# Reshaping a minibinder against S-adenosylmethionine decarboxylase

A phenylalanine presents its ring from a beta strand of the S-adenosylmethionine decarboxylase proenzyme of Thermoprotei. Together with nearby valines, histidines and tyrosines, it forms the target site for a helical minibinder of 90 residues.

Target sequence: MAGGVGGRVVVGRHVYGNLYGCDSRVLRDEAALITIVKEAVKVANAMLLSIGSYRFGPGGGLTVFAVVAESHISIHTWPEHGFATVDVYTCGDHTDPKAAFDYIVSQLRPKRVEVFFGDRSMYGE

Starting binder: GLAELGPHSDDAKDIMQRAVDLVYDEGMSLDEARRRAYRELRRELGLAPQVAAMLATFAEMAARDVQARLMTKEDAHKLIEAFIEAIRNQ

A model of the two together, with the target as the first chain:
């Protein structure tokens, strides 16, 4: 018999993590980060709807995010520390958020990665 | 769908920004803030579960950066505003 406790109303998977020892020049490069996020959307088997960026902090840090249906992919950078965070949240069984996360890692080439997995599915209320 | 957000955009922004504030100012956990934001988006605005979960997860991400002192509350608020505008304009 299908169904769990209260039935799932949202199937959401969140692959996220911390990237240490990235090249600061890439972390400052808005155009490069936008390109990386656009490709990550394709790798996740998702459809890009919109993309945006926001620059913060004195070190030239950036957030680049993609709106992907009821999902999003984000890269946040702190170039002065060679540090980035990556969040890949996707909704739907057809998507591959881990592949997208790994693609971003391959492009930012950190020396060390911490990866976390969050189940953001919602049941009933 | 994301189209339902249109008339609720300002209220959704406020709910998401409040989640950041609750984490930083009140010490609420990231998980609790996300779940609270989800419930508010669902119950106060009537947004579909998928939309509410998406917005709540984005707010949690921003709150995580503020909690870690990687981003200011003001920058997180502006990031959330930019995200909502990106949805509105797509």
């Amino acid at each position: 018999m299908a169904g769990g406790v209260g039935g799932r109303v949202v199937v959401g998977r969140h692959v996220y993590g911390n990237l240490y020892g990235c090249d600061s020049r890439v972390l400052r490069d808005e155009a490069a980060l936008i390109t990386i996020v656009k490709e990550a959307v394709k790798v996740a088997n998702a459809m890009l709807l919109s993309i945006g960026s926001y620059r913060f902090g004195p070190g030239g840090g950036l957030t680049v995010f993609a709106v992907v249906a009821e999902s999003h992919i984000s890269i946040h950078t702190w170039p002065e520390h060679g540090f980035a965070t990556v969040d890949v949240y996707t909704c739907g069984d057809h998507t591959d958020p881990k592949a997208a996360f790994d693609y971003i890692v391959s492009q930012l080439r950190p020396k060390r990665v911490e990866v976390f997995f969050g189940d953001r599915s919602m049941y009933g209320e | 769908g994301l189209a339902e957000l249109g008339p609720h955009s300002d209220d959704a922004k406020d709910i998401m920004q409040r989640a950041v504030d609750l984490v930083y100012d009140e010490g609420m956990s990231l998980d609790e803030a996300r779940r609270r934001a989800y419930r508010e988006l669902r119950r106060e605005l009537g947004l579909a579960p998928q939309v509410a979960a998406m917005l709540a997860t984005f707010a949690e991400m921003a709150a995580r950066d503020v909690q870690a002192r990687l981003m200011t509350k003001e920058d997180a608020h502006k990031l959330i505003e930019a995200f909502i505008e990106a949805i509105r304009n797509q």

Every structure and outcome here is a prediction, with no measured affinity behind it.

That phenylalanine is target F65, covered by the binder's helix 4. Helix 3 crosses target H72, D87 and Y89, while helix 2 meets target R120 and M122. In each round, a script makes substitutions in the current lead, the best binder so far, and the result is compared with that lead.

## Round 1: P7D/T57N

Q: What comes of a loop aspartate and a helix 3 asparagine?

A: P7D/T57N comes out ahead in the prediction and becomes the current lead. Binder position 7 has no stable target contact in either form. At 57, threonine rests against target H14 and Y89, whereas asparagine meets Y89 and R120. Binder F58 also gains target F65. The amide may suit this polar patch, though neither substitution is tested alone.

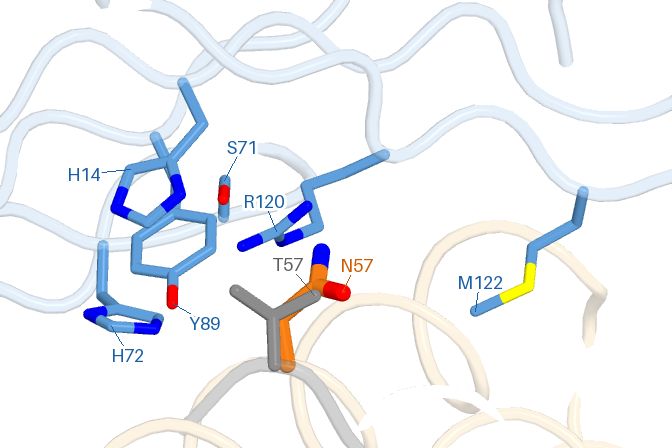
T57N near target H14, Y89 and R120, with the old side chain gray, the new one orange and target residues blue. Throughout, dashed lines are the polar contacts of just the one model drawn; the text goes by what most predictions agree on, which may be fewer bonds.

## Round 2: M54F/Q90F

Q: How do phenylalanines fare in helix 3 and at the binder's tail?

A: M54F/Q90F is inferior by the score and is dropped. Position 90 touches target L49 either way. At 54, the ring trades methionine's contact with target V67 for E70 and H72, keeping S71. A rigid aromatic may fit poorly against this polar stretch, but Q90F could share the blame.

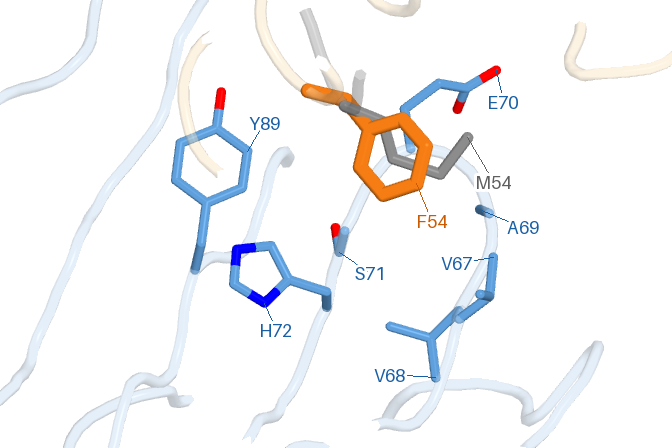
M54F beside target V67, E70, S71 and H72.

## Round 3: P49W/F83Q

Q: What if helix 3 gains a ring while helix 4 gives one up?

A: P49W/F83Q comes out far behind in the prediction. Tryptophan keeps proline's contact with target V9 and adds V10. Binder F83 spans target F65, V67 and H72, but glutamine retains only F65. A polar amide on this largely hydrophobic patch is the likelier cause, although the pair leaves that open.

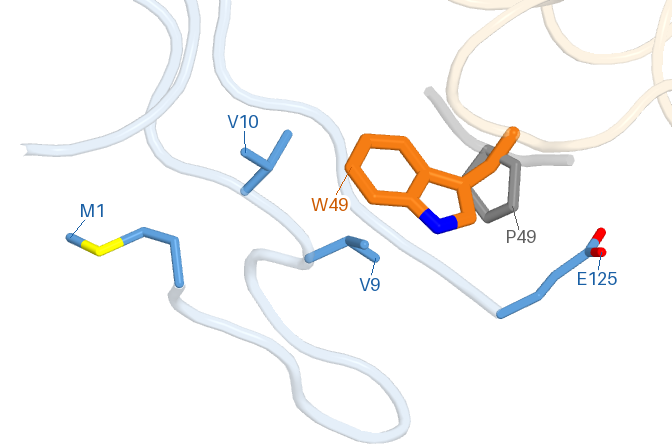
P49W beside target V9 and V10.

## Round 4: Q50N

Q: Does the length of this helix 3 amide matter?

A: Q50N leaves the score about level, so the lead stays. Both side chains lie against target E70, suggesting that this contact can do without glutamine's extra methylene.

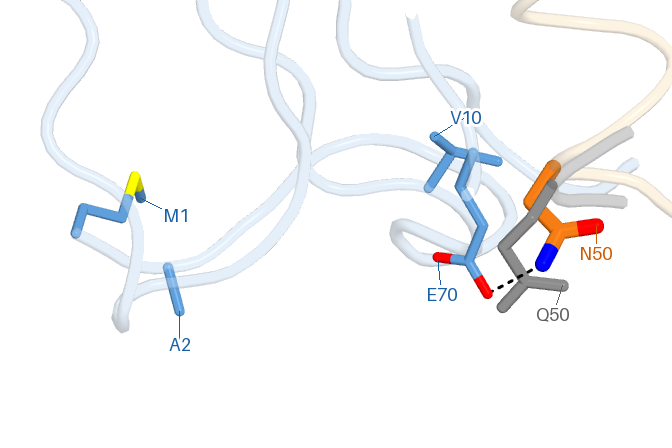
Q50N near target V10 and E70.

## Round 5: R39D

Q: What does reversing a charge on helix 2 do?

A: R39D is computed to be roughly neutral and is not kept. Arginine only grazes target E125, and aspartate finds no lasting partner. Any attraction to that glutamate apparently counts for little.

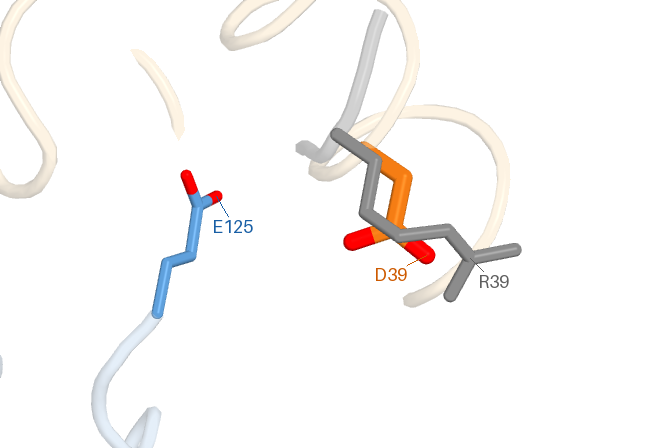
R39D with target E125.

## Round 6: A86S

Q: How does a hydroxyl fare near the end of helix 4?

A: A86S about ties with the current lead in the prediction, and alanine stays. Serine still touches target F65 but lacks the backbone hydrogen bond to target S50, which seems dispensable here.

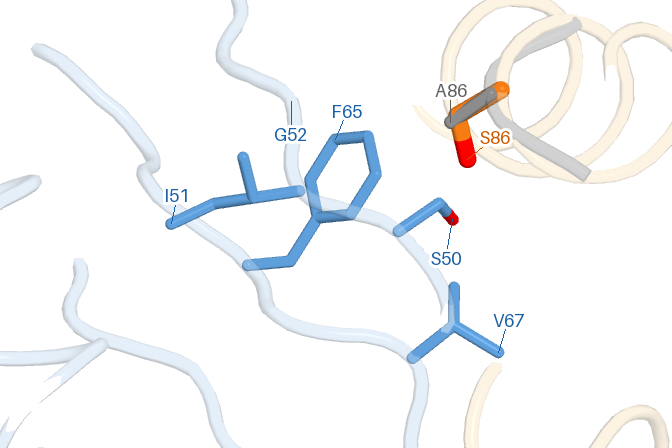
A86S near target S50 and F65.

## Round 7: L79M

Q: What happens when a helix 4 leucine becomes methionine?

A: L79M makes no real difference to the score and is set aside. Leucine nestles against target Y54, T63 and F65, while methionine meets T63 and H76. A flexible hydrophobic chain of similar size seems to find comparable packing.

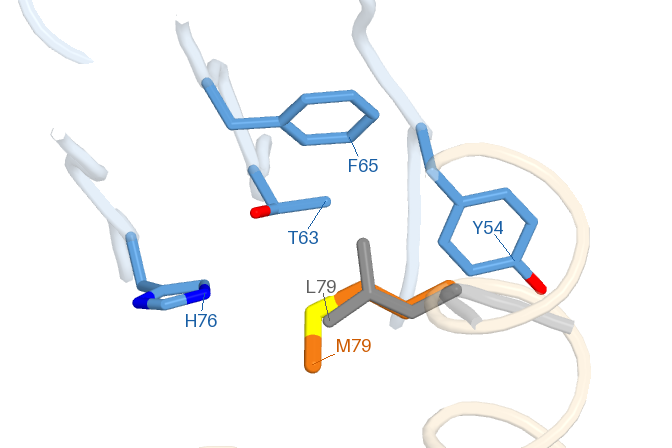
L79M among target Y54, T63, F65 and H76.

## Round 8: R39K

Q: What about a different positive charge on helix 2?

A: With R39K, the prediction is essentially unchanged, and arginine remains. Lysine gives up the faint contact with target E125. As with aspartate, the result suggests a position peripheral to the interface.

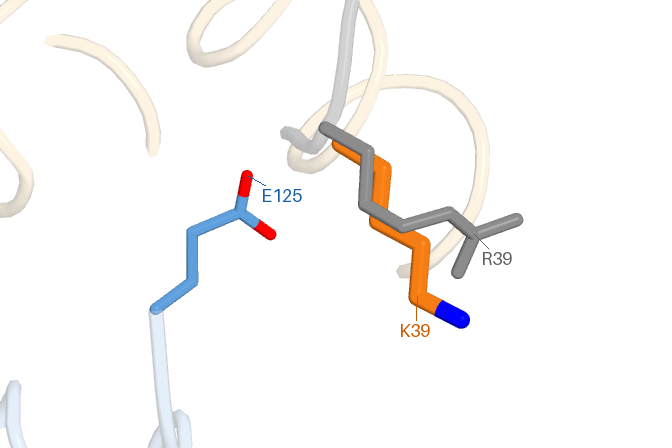
R39K with target E125.

## Round 9: M54A/L79A

Q: What follows from trimming two hydrophobic side chains to alanine?

A: M54A/L79A is computed to be unfavorable and is discarded. Binder M54 sits against target V67 and S71, whereas A54 merely brushes E70, S71 and H72. Binder A79 loses target T63 and F65 and hardly reaches Y54. Lost packing is a plausible cause, but this pair cannot show which position is responsible.

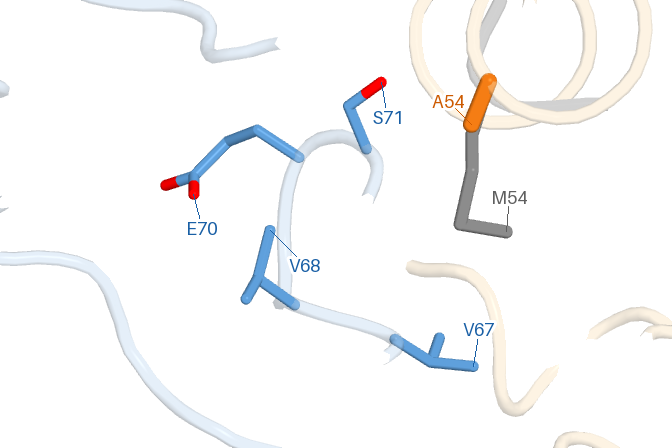
M54A near target V67, E70 and S71.

## Round 10: E40A

Q: Does removing an acid from helix 2 register?

A: E40A scores much like the current lead and is not adopted. Neither side chain holds a target contact, consistent with a position outside the interface.

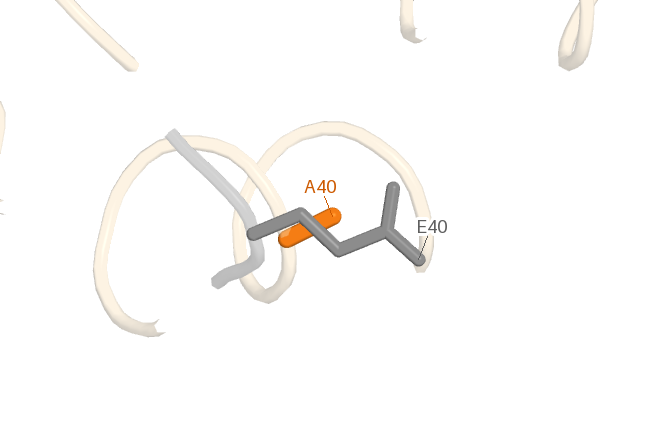
E40A, with no target residue near enough to draw.

## Round 11: M54H/F83Q

Q: How do polar replacements fare in helices 3 and 4 together?

A: By the score, M54H/F83Q is far inferior. Histidine exchanges methionine's packing against target V67 and S71 for hydrogen bonds to the S71 backbone and H72. Binder Q83 again loses target V67 and H72. Two large setbacks now share F83Q, which casts suspicion on it without clearing histidine.

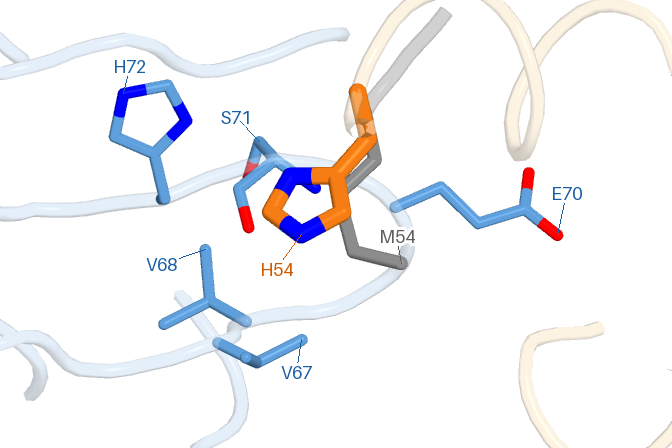
M54H beside target V67, S71 and H72.

## Round 12: L70F/K78L

Q: What do a loop phenylalanine and a helix 4 leucine bring?

A: L70F/K78L comes out about even in the prediction, leaving the lead as it is. Binder F70 preserves the backbone hydrogen bond to target W78 and the packing against target W78 and F83, and adds T85. Binder position 78 touches target Y54 either way. The added contact brings no evident benefit.

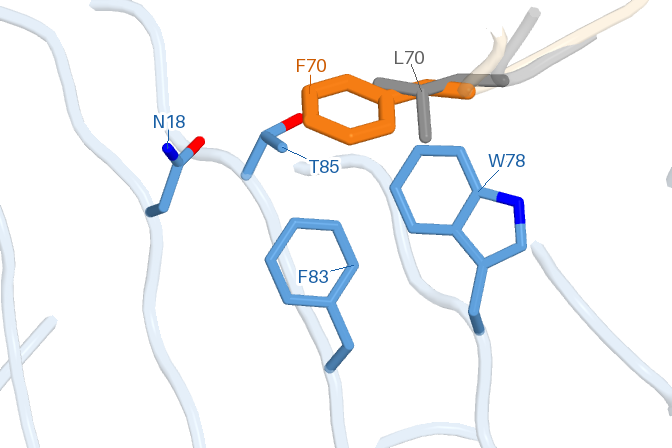
L70F near target W78, F83 and T85.

## Round 13: L79Y/I87S

Q: What if one helix 4 side chain grows while another shrinks?

A: L79Y/I87S is computed to be strongly unfavorable. Tyrosine keeps target T63 and F65, loses Y54 and hydrogen-bonds to H76, while binder M61 loses its contact with that histidine. Serine scarcely reaches target V67, which isoleucine covers. Crowding at 79, lost hydrophobic cover at 87, or both could explain the drop.

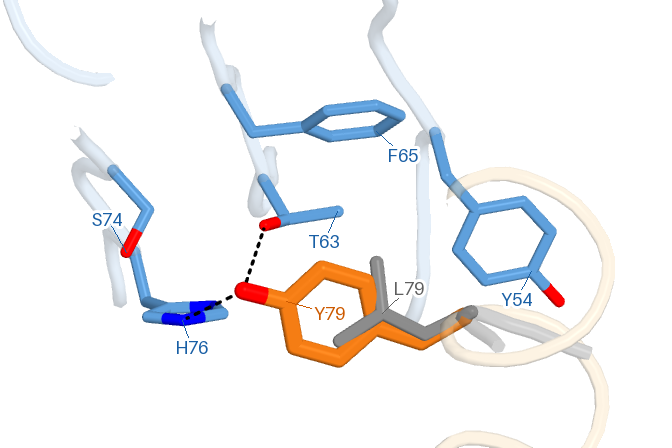
L79Y among target Y54, T63, F65 and H76.

## Round 14: Y38F/M71Y

Q: What results from removing a helix 2 hydroxyl and adding a loop tyrosine?

A: Y38F/M71Y is superior by the score and becomes the current lead. Either ring at 38 leans on target M122. Binder M71 only skims target T63 and H76, whereas Y71 settles against target F56. That aromatic pairing is an appealing explanation, though Y38F may contribute too.

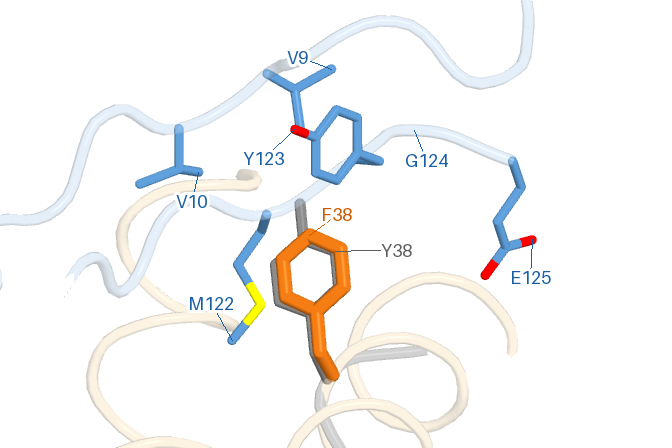
Y38F near target V10 and M122.

## Round 15: F83S

Q: How does serine do in place of the helix 4 phenylalanine?

A: F83S falls far behind in the prediction. Serine keeps target F65 but loses V67 and H72, just as glutamine does. This substitution stands alone, so the cost belongs to binder position 83, which appears to need a large hydrophobic side chain.

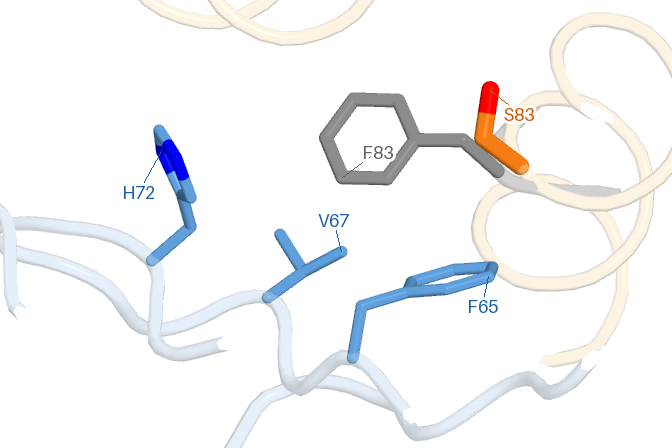
F83S beside target F65, V67 and H72.

## Round 16: R34F/F58M

Q: What happens with phenylalanine added to helix 2 and removed from helix 3?

A: R34F/F58M is heavily inferior by the score. Binder F34 removes a positive charge close to target R120 and still touches that residue, but loses M122. Binder M58 stays against target H72, yet loses the backbone hydrogen bond to it and the contact with target F65. Losing the ring at 58 may outweigh any relief of repulsion, though the two effects are not separated.

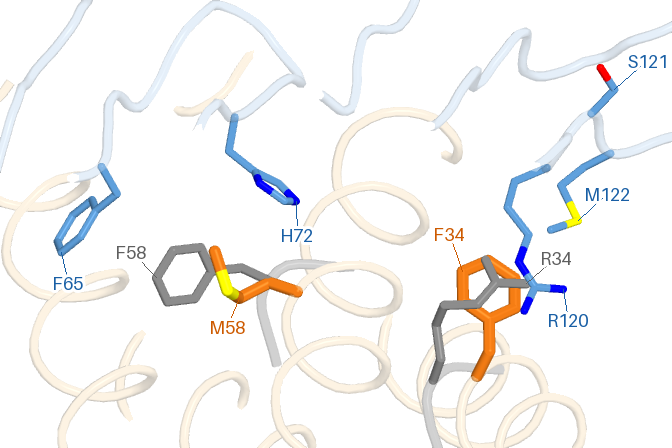
R34F/F58M with target F65, H72, R120 and M122.

## Round 17: M54A

Q: What does alanine at 54 do by itself?

A: M54A is computed to be favorable and is carried forward. Methionine in this lead contacts target E70 and S71, and alanine keeps only E70. Meanwhile, binder L2 gains packing and a backbone-to-backbone hydrogen bond with target A69, and binder A3 takes over its contact with target L49. A small residue may let the binder's N-terminal loop settle against the target. This also points to L79A as the liability in round 9, although the lead has changed since.

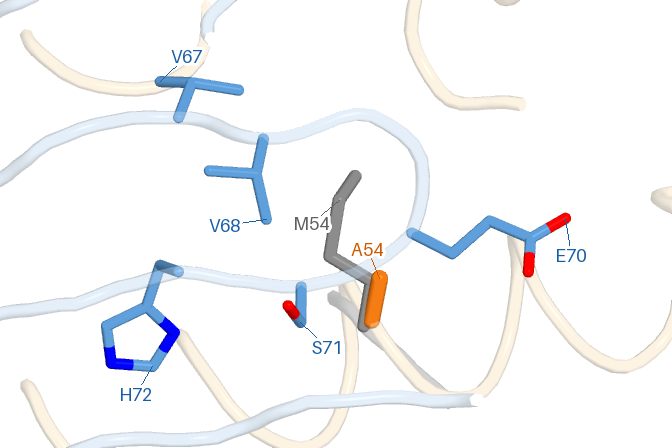
M54A near target E70, S71 and H72.

## What this target wants

The best design overall carries P7D/Y38F/M54A/T57N/M71Y. It comes out far ahead of the start in the prediction, with a confidently modelled interface.

Final binder: GLAELGDHSDDAKDIMQRAVDLVYDEGMSLDEARRRAFRELRRELGLAPQVAAALANFAEMAARDVQARLYTKEDAHKLIEAFIEAIRNQ

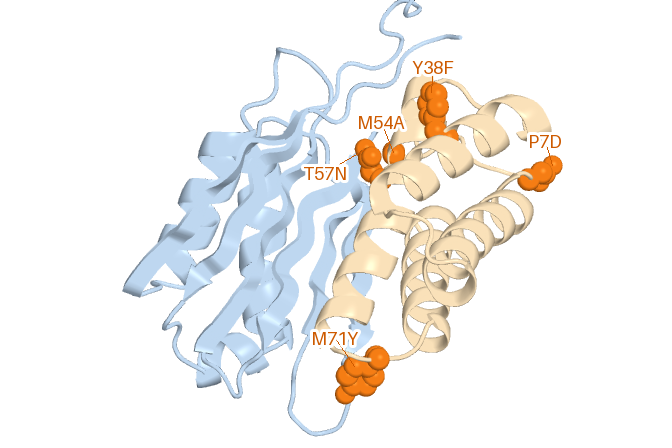
The final complex, with the target pale blue, the binder pale orange and side chains that differ from the start as orange spheres.

Above all, the predictions favor hydrophobic cover over target F65 and V67. Phenylalanine at binder 83 has the clearest support, while paired substitutions suggest keeping binder F58 and I87. Position 79 accepts leucine or methionine, and position 54 does best with alanine.

Around that core, the favored design matches the local chemistry. Binder E60 and R64, both untested, form salt bridges with target R120 and D87, respectively. Binder N57 meets target Y89, and the rings of binder F38 and Y71 rest on target M122 and F56, though each arrives as part of a pair. The substitutions tried at binder 39, 40, 50, 70, 78 and 86 change little.

The predictions argue against polar residues at binder 83 and, less certainly, against rings at 54, alanine or tyrosine at 79, and serine at 87. In these models, new hydrogen bonds do not make up for stripping the hydrophobic core.